The surface this nanobody covers on its target, a YbaB/EbfC family nucleoid-associated protein from Gordonia, is a helical stretch rich in acidic side chains, together with a neighbouring strand and loop. All structures here are models, and every effect on binding comes from calculation rather than experiment.

Target sequence: MTESFDPQQLQHRLLAMQEEIMAAELSGSSPGGEVAVTGDGVGRVSAVRIDPALDRDDLGRLQDLIVAALDDLADRREALAAAKTSALSGGFAAPTFDFGDDAAVPRTSDGLIDLG

Starting nanobody: QVQLQESGGGLVQPGGSLRLSCAASGSIPSIYRMGWYRQVPGKERELVATIRKKEKTLFADSARGRFTISRGNAKNTVYLQMNNLKPEDTAVYYCWSRAGTYFAGTTWGQGTQVTVSS

Folding the sequences together gives this model.
Amino acid sequence: MTESFDPQQLQHRLLAMQEEIMAAELSGSSPGGEVAVTGDGVGRVSAVRIDPALDRDDLGRLQDLIVAALDDLADRREALAAAKTSALSGGFAAPTFDFGDDAAVPRTSDGLIDLG
Amino acid sequence: QVQLQESGGGLVQPGGSLRLSCAASGSIPSIYRMGWYRQVPGKERELVATIRKKEKTLFADSARGRFTISRGNAKNTVYLQMNNLKPEDTAVYYCWSRAGTYFAGTTWGQGTQVTVSS
Repeated sequence: MTESFDPQQLQHRLLAMQEEIMAAELSGSSPGGEVAVTGDGVGRVSAVRIDPALDRDDLGRLQDLIVAALDDLADRREALAAAKTSALSGGFAAPTFDFGDDAAVPRTSDGLIDLG
Repeated sequence: QVQLQESGGGLVQPGGSLRLSCAASGSIPSIYRMGWYRQVPGKERELVATIRKKEKTLFADSARGRFTISRGNAKNTVYLQMNNLKPEDTAVYYCWSRAGTYFAGTTWGQGTQVTVSS
């Protein structure tokens, strides 16, 4: 019979979680869809798409949209990590771990997943 | 499904102020990003401001310094305080939101008209 706290089991689950995050494909975009950025769960960007109808002579507007898309991608990465961490905690009954910068974080995300 | 309702638009003189509100209702999953776009007549629409959970904000250059975005306590409401308004700020202002899953799309409001007449 396995104890609910097992350091080797925890390590295997952490490694599996890391692999899932590294394999994830996420897309962030400006709210209007003018710019979209694709990346993985650890922050590597692999593609950028810019709406060809966008006025390319307005560099300031384009820069703002790129930042918005990158910010959205970062939020989605954080939501992914929080969802995976929550699944790990739910499957492992351990002494209290403090993952948190937020009172809700030990069981849920820090604001990048579906919170009110 | 989330529904967004904008309010607070209207007619104001140059140099004046307006406060727009956007309230989220309906089947509300966690909402962790909200913000504003605008479309000025004859111009392309543009991002104005974004607010995230914990009050982190992002502003377009055109809004920085004159506009403030904030979130209401314990409710899914976002405010855009617009100060020192100029005729160039005349536009339809659209609220938007994104639910807190890593694949959620953007929800849009119907817009509220802001007119700055000189």

Residues are numbered sequentially along each chain, not by an antibody scheme. At the start, the binder's R33, R52 and R98 form salt bridges along the target's D71, D72 and D75, while its Y37, W96 and W108 gather around target P31. The starting design is the first running best.

## Variant 1: all three CDRs

R33->K/R52->K/R98->D/T106->M is predicted to destabilize the complex. No reliable pose emerges, so only the old contacts can guide us. The three binder arginines pair with target aspartates. Lysine keeps the charge but offers fewer hydrogen-bond donors, and an aspartate at 98 would face target D72 with like charge. That repulsion is a plausible cause, though the changes cannot be separated.

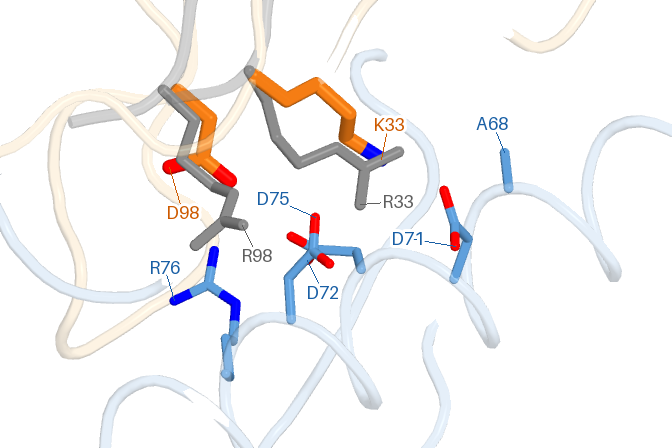
R33->K and R98->D laid onto the earlier pose near target D71, D72, D75 and R76, with old side chains gray, new ones orange and target residues blue. Dashes in these pictures mark polar contacts in a single prediction; the text counts only contacts that most of the models share.

## Variant 2: CDR2 and CDR3

K53->R/A99->I/Y102->T/T106->A ranks worse, and its placement is uncertain. Of the binder residues replaced, only Y102 has substantial contacts, lying against target L26, R76, A79 and L80. Threonine may be too short to cover that patch, but the other changes could also contribute.

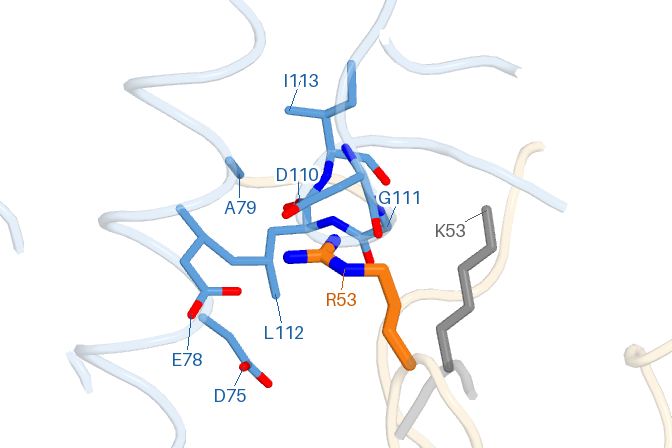
K53->R laid onto the earlier pose, with target D75, E78, A79 and D110 to I113.

## Variant 3: position 103

F103->I is predicted to be neutral. Either side chain at this CDR3 position only grazes target R76, so the ring seems to offer little here. The pose shifts and binder E44 loses its salt bridge to target R61, without evident cost. The starting design stays.

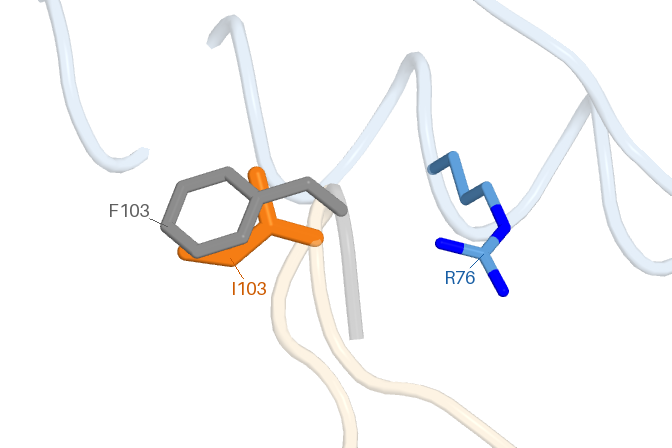
F103->I beside target R76.

## Variant 4: positions 32, 58, 98 and 103

With Y32->R/L58->I/R98->Y/F103->Y, the design ranks worse. The model cannot place it with confidence. Tyrosine cannot replace the salt bridge from binder R98 to target D72, and isoleucine reshapes a side chain that rests on target V67 and A68. Either could matter, whereas binder Y32 and F103 have little contact to lose.

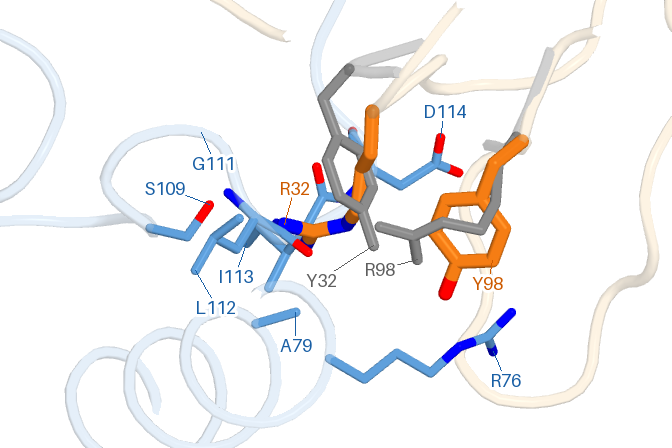
R98->Y and Y32->R laid onto the earlier pose, with target R76, A79, S109 and G111 to D114.

## Variant 5: position 102

Y102->M is predicted to stabilize the complex and becomes the running best. The methionine keeps the backbone hydrogen bond to target R76 and the packing against A79 and L80, while giving up the tyrosine's contact with L26. As the pose shifts, binder E46 meets target R61 and binder L47 meets target D64. A long, flexible, nonpolar side chain may cover the patch while letting the framework settle closer.

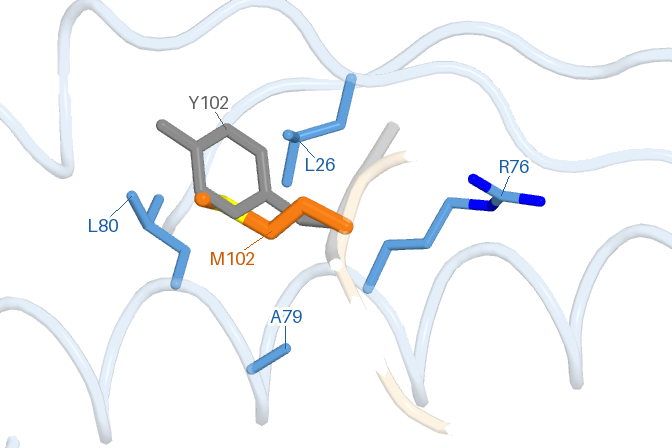
Y102->M among target L26, R76, A79 and L80.

## Variant 6: position 98

R98->S is predicted to be deleterious. In the running best, binder R98 forms a salt bridge with target D72 and hydrogen bonds to S29 and the backbone of S29 and S30, tying helix and loop together. Serine only brushes D72. Binder R33 picks up that aspartate in the shifted pose, but the new E46 and L47 contacts go, as does binder M102's contact with target A79. The arginine seems worth keeping despite the like charge of target R76 nearby.

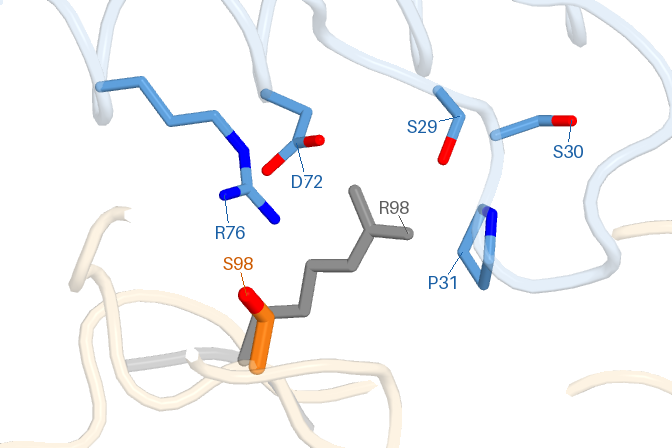
R98->S with target S29, S30, P31, D72 and R76.

## Variant 7: positions 32, 52, 100 and 104

Y32->D/R52->W/G100->L/A104->L ranks far worse, with no dependable pose. Binder Y32 has been resting against target F97 and F99, and aspartate would trade that aromatic contact for negative charge near an acidic surface. The other changes add bulk, including at binder 104, whose backbone bonds to target R76. Repulsion and crowding are both possible.

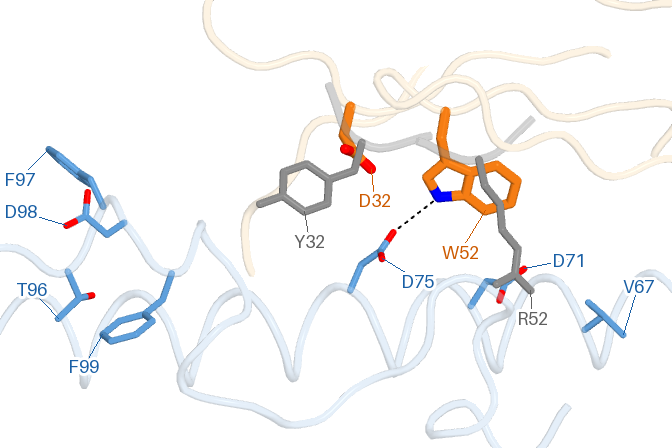
Y32->D and R52->W, with target V67, D71, D75 and T96 to F99.

## Variant 8: positions 32, 59, 100 and 104

Y32->R/F59->W/G100->D/A104->G is predicted to be beneficial, and all four changes carry forward. Binder 32 leaves target F97 and F99 to lie against D75 and form a salt bridge with E78. The larger W59 reaches target D64 and V67. Binder D100 only skims target A79, and G104 keeps the backbone bond to target R76.

The pose moves, dropping the binder's E46 and L47 contacts and bonding its R45 to the backbone of target G32. The new charge pairing is an attractive explanation, but it is not isolated, and the same arginine does not rescue variant 4.

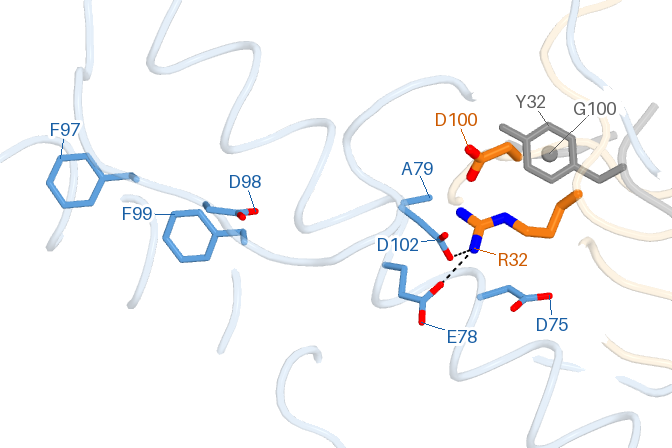
Y32->R and G100->D, with target D75, E78, A79, F97 to F99 and D102.

## Variant 9: position 30

S30->T leaves the ranking essentially unchanged and is not kept. Neither residue at this binder CDR1 position holds a steady contact with the target. The pose moves, but the extra methyl group apparently has nothing to work with.

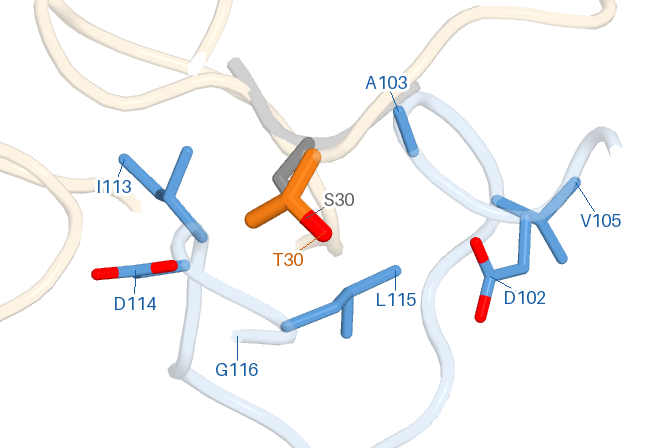
S30->T, with target D102, A103, V105 and I113 to G116.

## Variant 10: position 59

Restoring the original residue, W59->F, is predicted to be neutral. Phenylalanine loses the contacts with target D64 and V67, and binder R45 loses its bond to target G32. That this costs nothing evident suggests the tryptophan contributes little to variant 8's gain. The running best keeps W59.

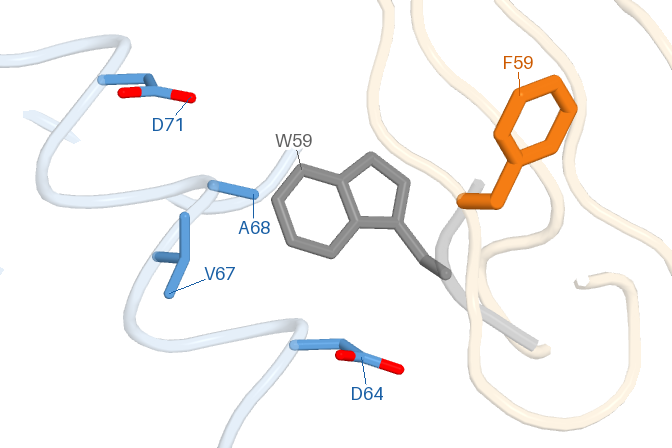
W59->F beside target D64, V67, A68 and D71.

## Variant 11: position 98

R98->F is predicted to destabilize the complex severely. No convincing pose remains. Phenylalanine has bulk but can neither pair with target D72 nor donate side-chain hydrogen bonds to S29 and S30. Taken with the serine, this single change suggests that the site needs arginine's charge and donors as well as its reach.

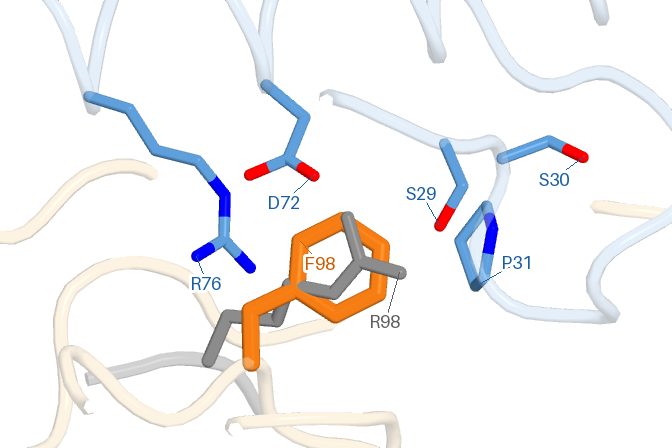
R98->F with target S29, S30, P31, D72 and R76.

## Variant 12: positions 52, 100 and 105

R52->Q/D100->L/G105->P ranks better and takes over as the running best. Binder L100 lies against target D75 and A79, where the aspartate hardly made contact. Glutamine gives up R52's salt bridges to target D75 and E78, and P105, like the glycine, has no steady partner.

Leucine probably helps by adding packing and removing negative charge beside the acidic helix, and proline may stiffen CDR3, but neither is tested alone. L100 also appears in variant 7, so its context matters.

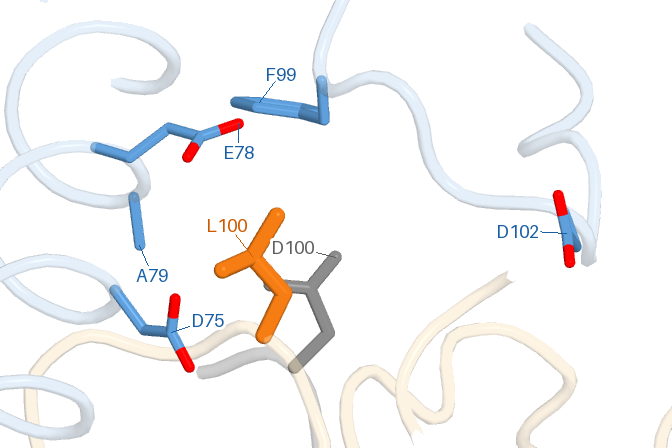
D100->L with target D75, E78, A79, F99 and D102.

## Variant 13: position 59

W59->I is predicted to be beneficial and is carried forward. Isoleucine itself only grazes target D64, but the pose shifts so that binder L58 settles against target D64 and V67, and binder D61 against target G60. Since phenylalanine gives no such gain, in a somewhat different background, the benefit may come from a compact, branched side chain that lets its neighbours approach.

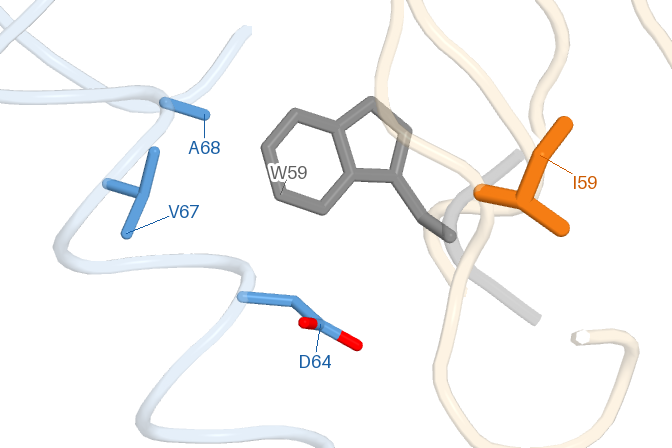
W59->I beside target D64, V67 and A68.

## Variant 14: positions 31, 52 and 106

I31->N/Q52->K/T106->R ranks far worse, and its pose is unresolved. Only T106 has a steady contact to lose, a hydrogen bond to the backbone of target P31. Arginine may be too large beside that loop. Binder I31 could also support the shape of CDR1, which the interface contacts would not reveal.

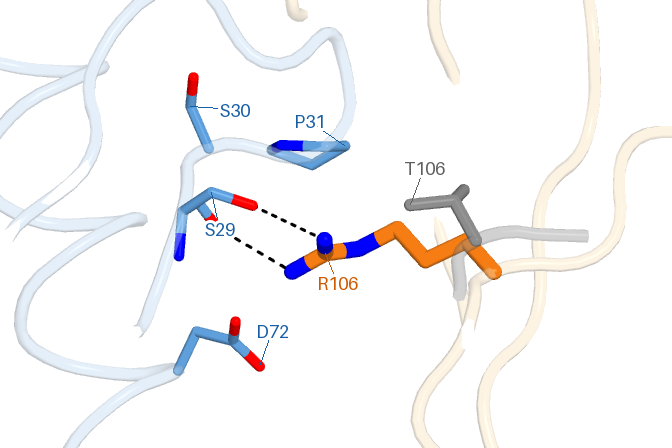
T106->R with target S29, S30, P31 and D72.

## Variant 15: positions 32, 58 and 100

The combination R32->N/L58->M/L100->Y is predicted to be deleterious. Binder N32 offers a hydrogen bond to target D75 in place of salt bridges to D75 and E78. Binder M58 keeps target D64 but loses V67. The tyrosine leaves target D75, retains E78 and A79, and bonds to the backbone of E78, while binder K53 gains contact with target F97. These additions apparently fail to offset the lost charge pairing and packing.

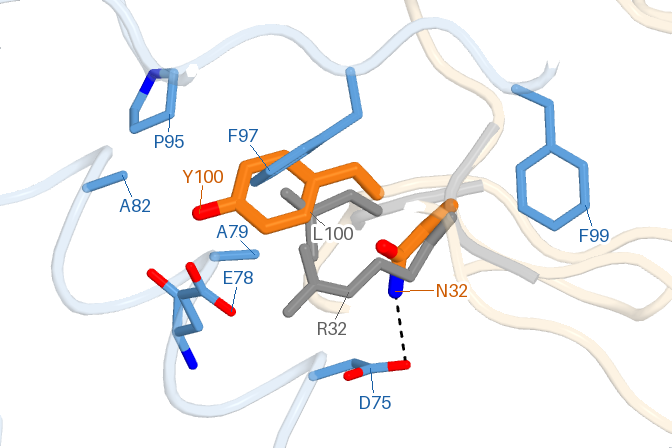
L100->Y and R32->N, with target D75, E78, A79, A82, P95, F97 and F99.

## Variant 16: positions 31, 96 and 106

I31->N/W96->L/T106->V is predicted to destabilize the complex greatly. No trustworthy pose is found. Leucine removes the broad ring that binder W96 sets against target P31, and valine lacks the threonine hydroxyl that probably supplies the bond to that proline's backbone. I31->N is shared with variant 14, so it too remains a suspect.

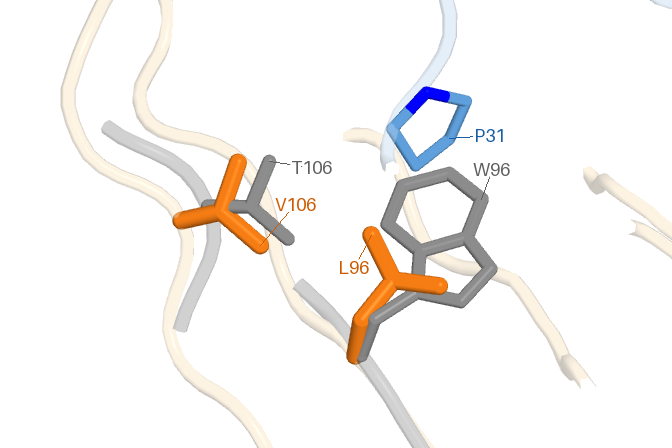
T106->V and W96->L laid onto the earlier pose around target P31.

## The overall best

Variant 13 is the overall best, ranking far better than the start with a confidently predicted interface. Relative to the start, it carries Y32->R/R52->Q/F59->I/G100->L/Y102->M/A104->G/G105->P.

Final nanobody: QVQLQESGGGLVQPGGSLRLSCAASGSIPSIRRMGWYRQVPGKERELVATIQKKEKTLIADSARGRFTISRGNAKNTVYLQMNNLKPEDTAVYYCWSRALTMFGPTTWGQGTQVTVSS

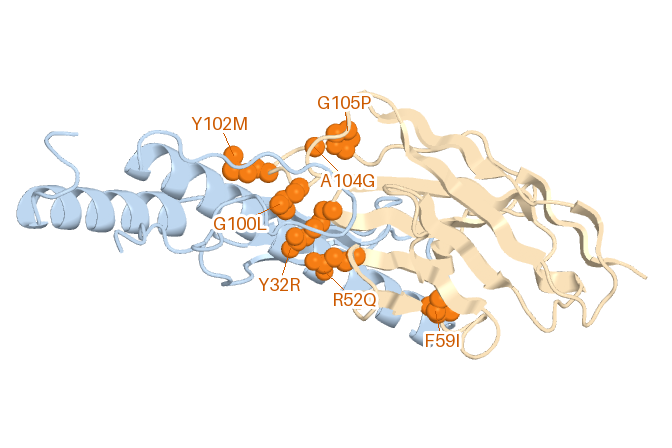
The whole final complex, with the target pale blue, the binder pale orange and the side chains that differ from the start as orange spheres.

## What this target wants

The predictions favor well-placed arginines along the acidic helix. Binder R98 has the clearest support, joining target D72 to S29 and S30. Binder R33 pairs with target D71 and D75, and binder R32 with D75 and E78, though neither is tested alone. The arginine at binder 52 can be spared.

Beside these charges, the models favor nonpolar side chains: binder L100 and M102 around target A79 and L80, and binder L58 against target V67, with a compact isoleucine at 59. The target's P31 and G32 loop is held by binder Y37, W96 and W108, with a hydrogen bond from T106. These are prudent to keep, although the evidence for 96 and 106 comes only from combined changes, and 37 and 108 are never varied.

Above all, the predictions argue against replacing R98. More tentatively, they disfavor acidic residues at binder 32, a short side chain at 102, and disturbing I31 or the residues around target P31. Extra bulk at a position with little contact is no sure gain, and a side chain that touches less can rank better when its neighbours then fit more closely.